Interviewer: What surface does the binder cover on this target, a HicA family toxin from a type II toxin-antitoxin system of Calditrichota?

Designer: The binder, a nanobody, covers a largely hydrophobic patch of strands and neighbouring helix, with charged residues around it. All the complexes are computer models, so every binding outcome is a prediction, not a measurement.

Interviewer: Numbering runs sequentially along each chain, without an antibody scheme.

The target is: MPESAVTRIPRIEHRKVLKAFRALGYSEDLNTPDITVLRQNAFPFRRITIPNNPAISTELIRLYLLDLKIDFEVFYNFLEAEKP

The starting binder is: DVQLVESGGGVVQPGGSLRLSCVASGYTSSRLYSGWYRQAPGKEREKVAHIFPVGYADYADSAKGRFTISRDESKNTVYLQMNSLRPEDTAAYYCRALFYRSGSDYWGQGTLVTVSS

Computed backbone of the complex, before any changes:
């Protein structure tokens, strides 16, 4: 399920990842040349750290989604809703 | 205040191993985005390895298969295990961490690794 999705989509475009998390209620908290930190807008104000690579490892994203208890299918629907 | 202190550097023969440690003090969170960087004389500082709060680790091509980054949350410590060392690994090694409360990147003072005959 989550691992099978990682197999089919090994990397996700950086822009799409940020937009999906923004739709899930996250905002940019800190930006460095190689790292962007997003923070939940509401309690418990969890943070995630995203590398500024053009394509982000889906395994990294999967681990964050597991930690945040967000269903990968929910996240994936936000990815498909985001247009270039 | 927040400090990162590296240790474990030294002189080693090619093929040898070293384990670097980076202890964070002045901050209680143990799941920081952290990394190891190195800088040889006359060169730009380069990323060697980094580890994300959720435990995902990634490496520069030059380090893959030889170096392992890990974290001991109970000790606020990040490690770099360096195996099969080569002369080109000679550099000052720096620990980096993001401290979200202060909104800042922090760097240690460095520990010297010399790989030579």
């Amino acid at each position: 399920m989550p691992e099978s999705a990682v197999t089919r989509i090994p990397r996700i475009e950086h822009r799409k990842v940020l937009k999906a998390f923004r739709a899930l209620g996250y905002s940019e908290d800190l930006n460095t040349p190689d790292i962007t930190v997003l923070r939940q807008n509401a309690f418990p104000f969890r943070r995630i750290t995203i590398p500024n690579n053009p394509a982000i490892s889906t395994e990294l994203i999967r681990l964050y989604l597991l930690d945040l208890k967000i269903d990968f299918e929910v996240f994936y629907n936000f990815l498909e809703a985001e247009k270039p | 205040d927040v400090q990162l202190v590296e240790s474990g550097g030294g002189v080693v023969q090619p093929g040898g191993s070293l384990r670097l440690s980076c202890v964070a003090s002045g901050y209680t969170s143990s799941r920081l985005y952290s990394g190891w960087y190195r800088q040889a004389p006359g060169k730009e500082r380069e990323k060697v390895a980094h580890i994300f709060p959720v435990g995902y680790a990634d490496y520069a091509d030059s380090a893959k298969g030889r170096f392992t980054i890990s974290r001991d949350e109970s000790k606020n410590t990040v490690y770099l295990q360096m195996n099969s060392l080569r002369p080109e690994d000679t550099a000052a090694y720096y620990c980096r961490a993001l401290f979200y409360r202060s909104g800042s990147d922090y760097w240690g003072q460095g520990t010297l690794v010399t790989v030579s005959s």

What does Tyr100Leu do in CDR3?

Designer: The binder's Tyr100 lies against target Val37 and Arg47 and hydrogen-bonds to Thr49. With leucine, predicted binding is weaker, and the complex has no reliable arrangement. Leucine offers neither the ring nor the hydroxyl, which may both help in this version of the loop.

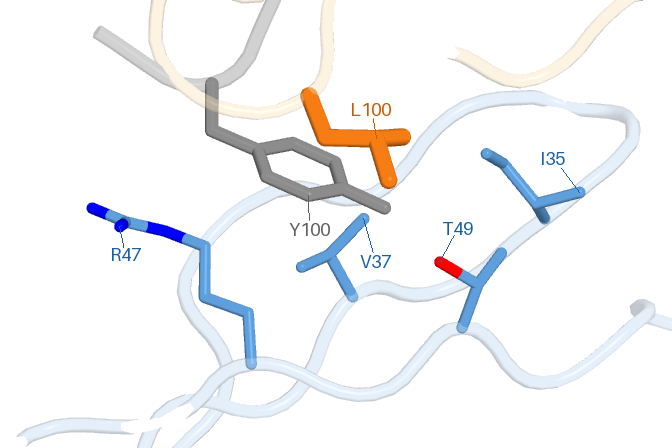
Tyr100Leu is shown near target Ile35, Val37, Arg47 and Thr49, with the old side chain gray, the new one orange and the target's residues blue. These views use one predicted model apiece and draw its polar contacts as dashes; the text follows the consensus of the predictions, so the two can differ.

Interviewer: And Tyr33Glu, in CDR1?

Designer: Tyr33 rests on the target's strand residues Ile35 and Thr49. Predicted binding weakens, and the binder's position becomes uncertain. A charged carboxylate is probably a poor cover for that largely nonpolar spot.

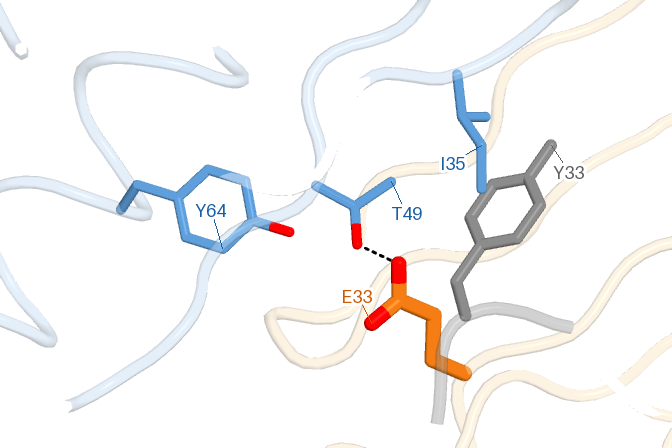
Tyr33Glu is shown with target Ile35, Thr49 and Tyr64.

Interviewer: What about Tyr100Trp?

Designer: This replaces the same tyrosine over target Val37, Arg47 and Thr49. Binding is predicted to be weaker, with no dependable placement. Aromatic character alone seems insufficient, perhaps because the larger ring fits differently. The starting design remains the current lead.

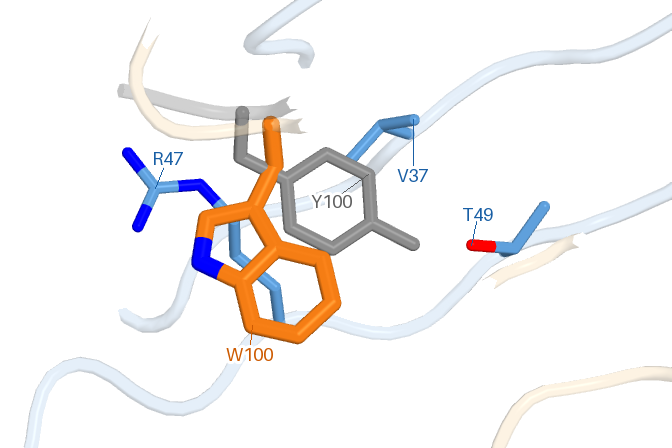
Tyr100Trp is shown with target Val37, Arg47 and Thr49.

Interviewer: How does Leu98Phe+Tyr100Pro fare?

Designer: Alongside that tyrosine, CDR3's Leu98 touches target Leu30 and Ile35. Predicted binding is stronger, and this becomes the current lead. Phe98 covers Thr32, Ile35 and Val37, while Pro100 touches only Val37. The binder's Arg101 now leans on target Arg47, despite their shared charge. Binder Tyr37 loses its hydrogen bond to Asp34, and binder Phe52 leaves Thr49. Proline may shape the loop while phenylalanine fills the hydrophobic patch, but neither can be credited separately.

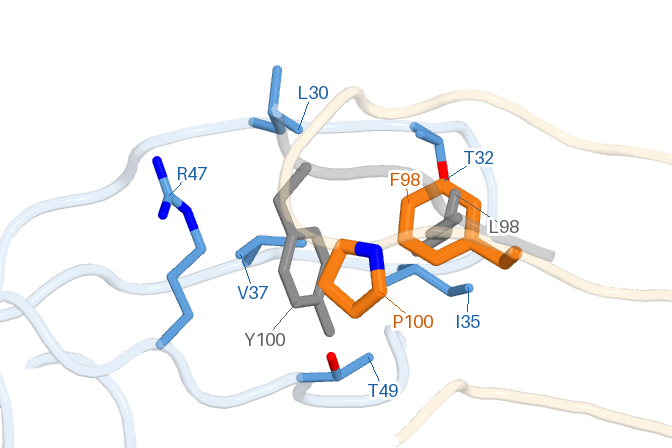
Leu98Phe+Tyr100Pro is shown with target Leu30, Thr32, Ile35, Val37, Arg47 and Thr49.

Interviewer: What happens with Pro53Val, in CDR2?

Designer: Pro53 sits against target Thr49. Predicted binding is essentially unchanged, so the current lead stays. Valine makes no lasting contact with the target, suggesting that the proline's contact contributes little.

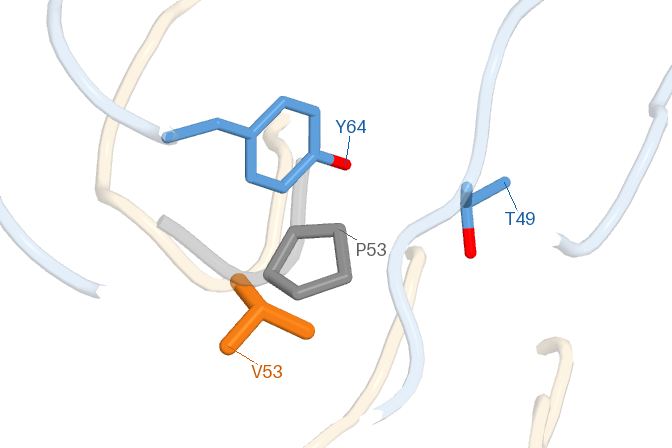
Pro53Val is shown with target Thr49 and Tyr64.

Interviewer: And Phe52Asp+Tyr56Leu+Pro100Gln?

Designer: In CDR2, Phe52 covers target Pro51 and Leu60, while Tyr56 hydrogen-bonds to Ser57 and lies along Ser57, Glu59, Leu60 and Leu63. Pro100 touches Val37. Predicted binding is much weaker, and no convincing complex emerges. Removing both rings and bringing polar groups to hydrophobic contacts could each be costly.

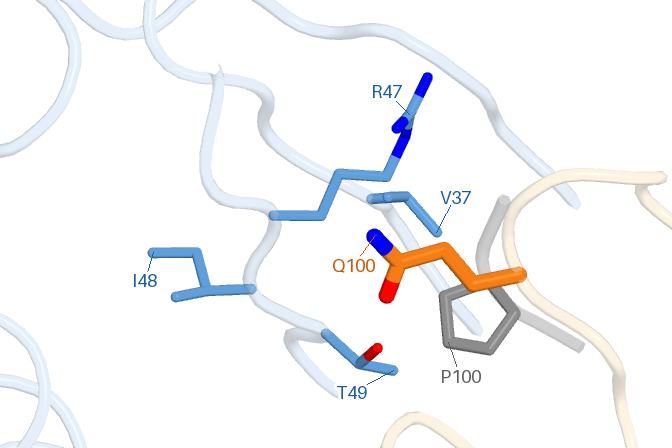
Pro100Gln is shown with target Val37, Arg47, Ile48 and Thr49, with the variant laid onto the earlier design's pose.

Interviewer: What comes of Pro53Leu+Ser102Trp?

Designer: Pro53 contacts target Thr49, and CDR3's Ser102 just grazes Leu30. The pair makes predicted binding far weaker and leaves the docking unresolved. Both replacements are bulkier, so crowding is plausible, though valine is tolerated at 53.

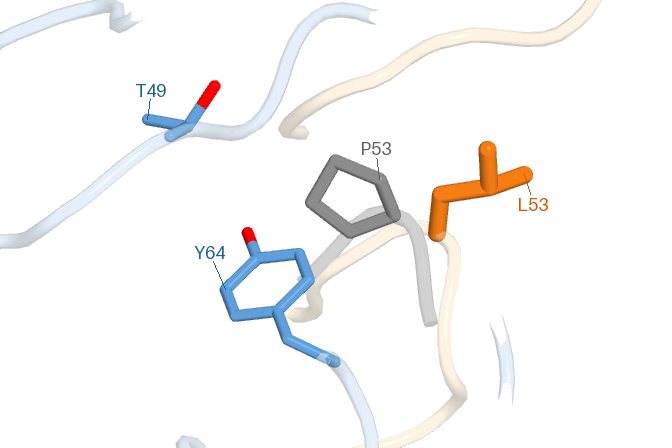
Pro53Leu is shown with target Thr49 and Tyr64.

Interviewer: What about Tyr56Val alone?

Designer: That removes the ring spanning target Ser57, Glu59, Leu60 and Leu63, along with its hydrogen bond. Much weaker binding is predicted, without a trustworthy placement. This single change shows that the position matters, probably because a short, branched side chain cannot cover that stretch of helix.

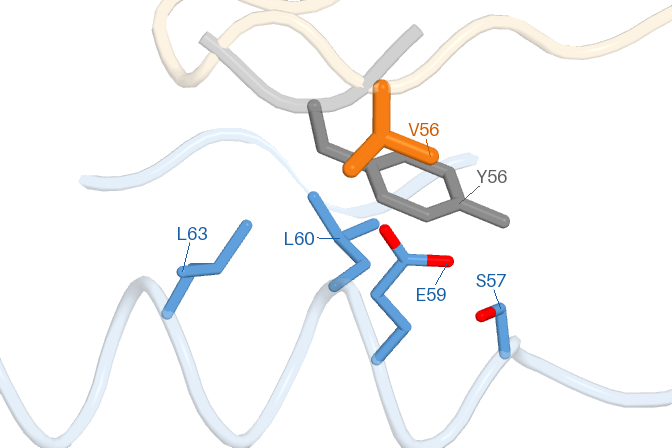
Tyr56Val is shown with target Ser57, Glu59, Leu60 and Leu63.

Interviewer: And Tyr33Trp+Tyr56Arg+Ser102Arg?

Designer: Tyr33 covers target Ile35 and Thr49, Tyr56 lies on Ser57 and the helix, and Ser102 brushes Leu30. Predicted binding is far weaker, and the binder finds no clear position. Arginine at 56 might seem suited to target Glu59, but it gives up the ring over the leucines. The other changes could also contribute.

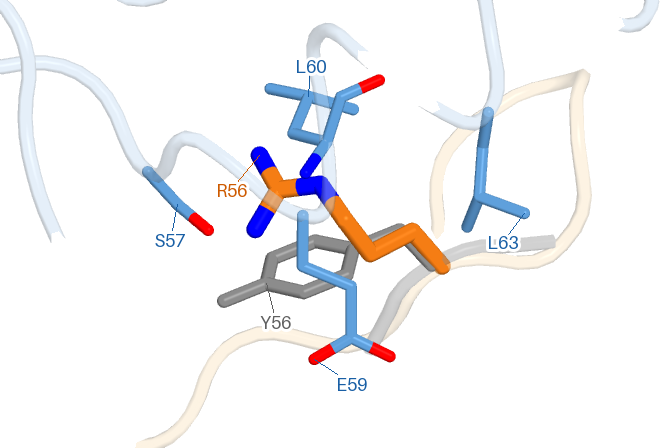
Tyr56Arg is shown with target Ser57, Glu59, Leu60 and Leu63, with the variant laid onto the earlier design's pose.

Interviewer: What does Arg96His+Arg101Gln do?

Designer: In CDR3, Arg96 forms a salt bridge with target Asp34, and Arg101 lies against target Arg47. Predicted binding comes out weaker. Neither new residue keeps a steady hold on the target. Binder framework residues engage Asp34 instead, Tyr37 by a hydrogen bond and Lys47 by a salt bridge, while binder Arg31 loses its bridge to Asp67. Any relief from like-charge repulsion apparently fails to offset the losses.

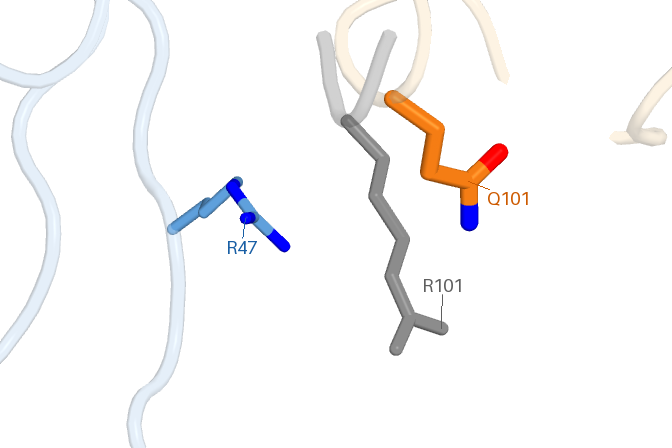
Arg101Gln is shown with target Arg47.

Interviewer: How about Arg31His+Pro100Ile+Arg101Tyr?

Designer: CDR1's Arg31 pairs with target Asp67 and sits near the similarly charged Arg46. Pro100 touches Val37, and Arg101 touches Arg47. Here predicted binding is much weaker, and the arrangement is uncertain. Losing the salt bridge or the proline's constraint on the loop could explain it, but the effects are entangled.

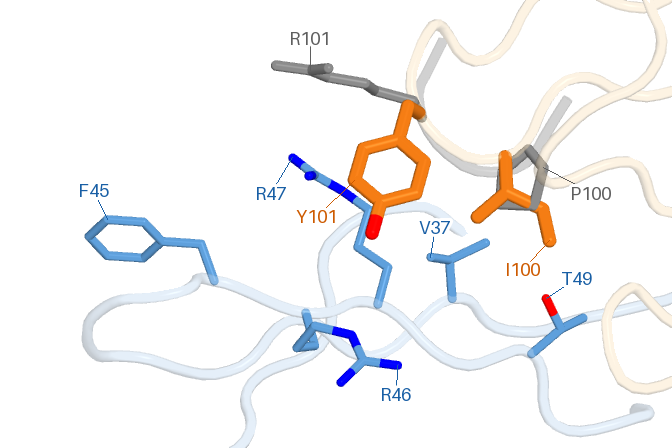
Pro100Ile and Arg101Tyr are shown with target Val37, Phe45, Arg46, Arg47 and Thr49.

Interviewer: And Tyr33Phe+Phe52Tyr+Tyr56Phe?

Designer: These rings cover, respectively, target Ile35 and Thr49, Pro51 and Leu60, and Ser57 with the helix. Predicted binding strengthens, and the current lead takes on all three changes. Each ring keeps its packing partners, although position 56 loses the hydrogen bond to Ser57, which therefore looks dispensable. The contacts do not explain the gain or show which change supplies it.

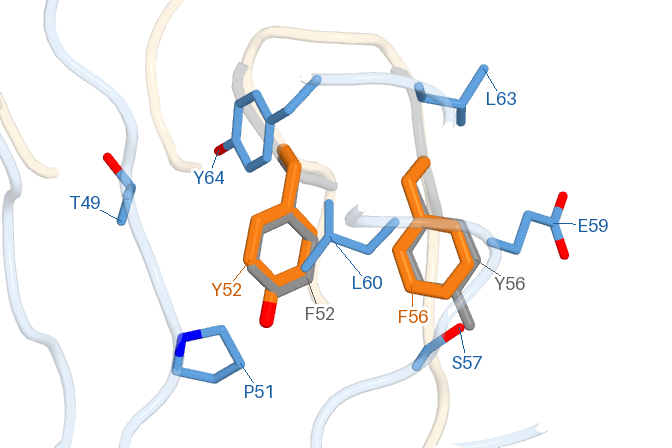
Tyr56Phe and Phe52Tyr are shown with target Thr49, Pro51, Ser57, Glu59, Leu60, Leu63 and Tyr64.

Interviewer: What happens with Tyr52Phe+Phe56Tyr+Phe98Tyr?

Designer: Tyr52 covers target Pro51 and Leu60, Phe56 lies on Ser57 and the helix, and Phe98 covers Thr32, Ile35 and Val37. Predicted binding is far weaker. Phe52 adds a contact with Thr49, and Tyr56 regains the Ser57 hydrogen bond. However, Tyr98 shifts to Leu30 and Val37, Pro100 leaves Val37, and Arg101 leaves Arg47. The hydroxyl at 98 may displace CDR3, though the two reversions prevent assigning blame.

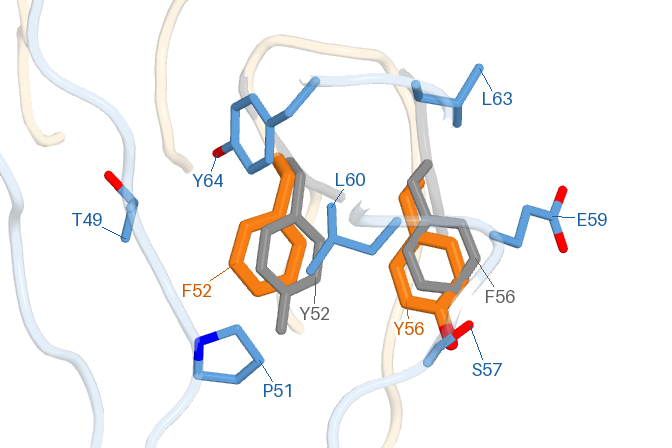
Phe56Tyr and Tyr52Phe are shown with target Thr49, Pro51, Ser57, Glu59, Leu60, Leu63 and Tyr64.

Interviewer: What about Phe56Glu+Arg96His+Arg101Phe?

Designer: Phe56 lies along the target helix, Arg96 pairs with Asp34, and Arg101 rests on Arg47. The prediction is much weaker binding, with no settled complex. Glutamate would bring negative charge beside target Glu59 and its neighbouring leucines, while mostly neutral histidine is a poor partner for Asp34. Both are plausible causes.

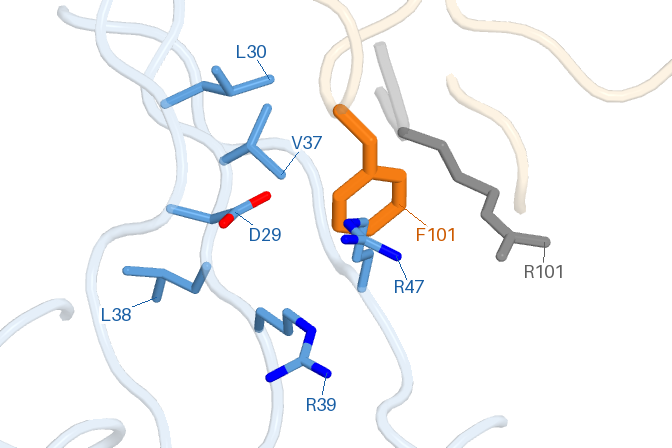
Arg101Phe is shown with target Asp29, Leu30, Val37, Leu38, Arg39 and Arg47, with the variant laid onto the earlier design's pose.

Interviewer: And Arg31Ile+Phe33Val+Ser102Lys?

Designer: Arg31 pairs with target Asp67, Phe33 covers Ile35 and Thr49, and Ser102 skims Leu30. Predicted binding weakens greatly. Ile31 has no steady partner, while Val33 and Lys102 keep their predecessors' contacts. Binder Leu32, Tyr52 and Pro100 pick up target Val37, Thr49 and Arg47, respectively, but Phe56 loses Leu63, and Phe98 loses Thr32 and Val37. Without the salt bridge and the ring, the binder may sit less snugly.

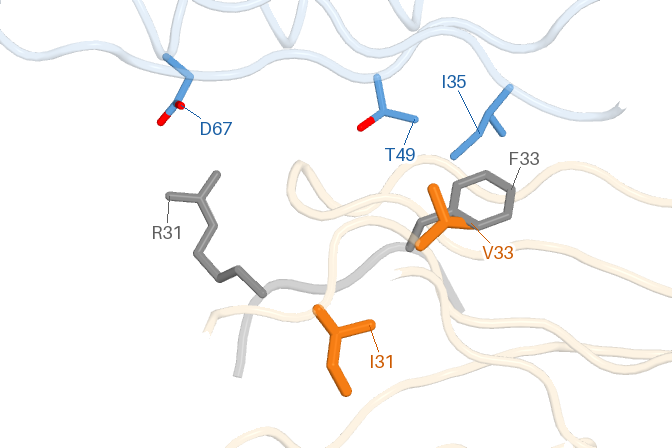
Phe33Val and Arg31Ile are shown with target Ile35, Thr49 and Asp67.

Interviewer: What does Ser104Thr do?

Designer: Ser104, in CDR3, has no persistent contact with the target. Predicted binding is stronger, making this the current lead. Threonine makes no steady contact either, so the interface offers no explanation. Its branched side chain might steady the loop.

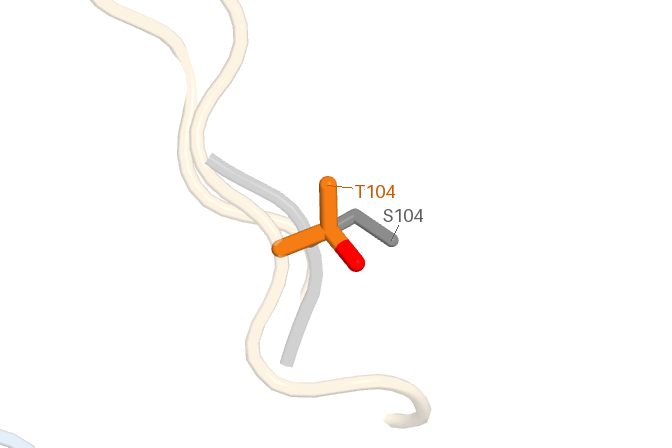
Ser104Thr is shown with no target residue close enough to be drawn.

Interviewer: Which design is best overall?

Designer: The one carrying Tyr33Phe+Phe52Tyr+Tyr56Phe+Leu98Phe+Tyr100Pro+Ser104Thr. Its predicted binding is far stronger than the starting design's, and its interface is modelled with confidence.

Its sequence is: DVQLVESGGGVVQPGGSLRLSCVASGYTSSRLFSGWYRQAPGKEREKVAHIYPVGFADYADSAKGRFTISRDESKNTVYLQMNSLRPEDTAAYYCRAFFPRSGTDYWGQGTLVTVSS

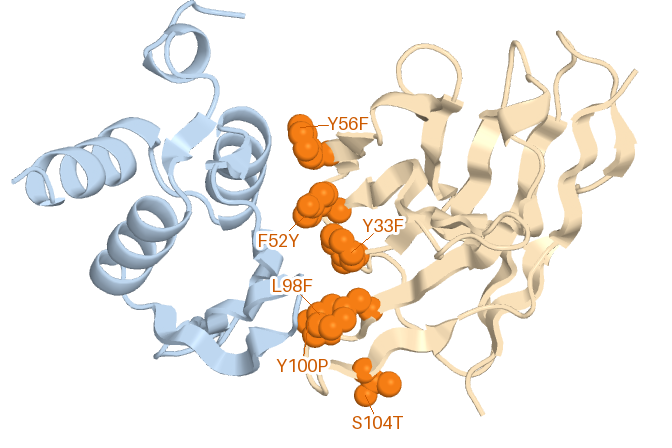
The whole final complex is shown with the target pale blue, the binder pale orange and the side chains that differ from the start as orange spheres.

Interviewer: So what does this target want from a binder?

Designer: The predictions favor aromatic cover across the strands and helix. That means binder Phe33 on target Ile35 and Thr49, Tyr52 on Pro51 and Leu60, Phe56 along Ser57, Glu59, Leu60 and Leu63, and Phe98 on Thr32, Ile35 and Val37, with Pro100 beside it. Binder Val54, never varied, adds nonpolar contact with target Leu63, Tyr64 and Asp67. They also favor keeping binder Arg31 and Arg96 opposite target Asp67 and Asp34, and Arg101 despite nearby target Arg47, although these arginines are only changed in combinations.

The clearest things to avoid are a negative charge at binder position 33, a short side chain at 56, and leucine or tryptophan at 100 in the starting loop. Tyrosine at 98 and bulky residues at 102 are suspect only from combined changes. Overall, the predictions favor well-fitted rings flanked by salt bridges more than they favor any particular hydrogen bond.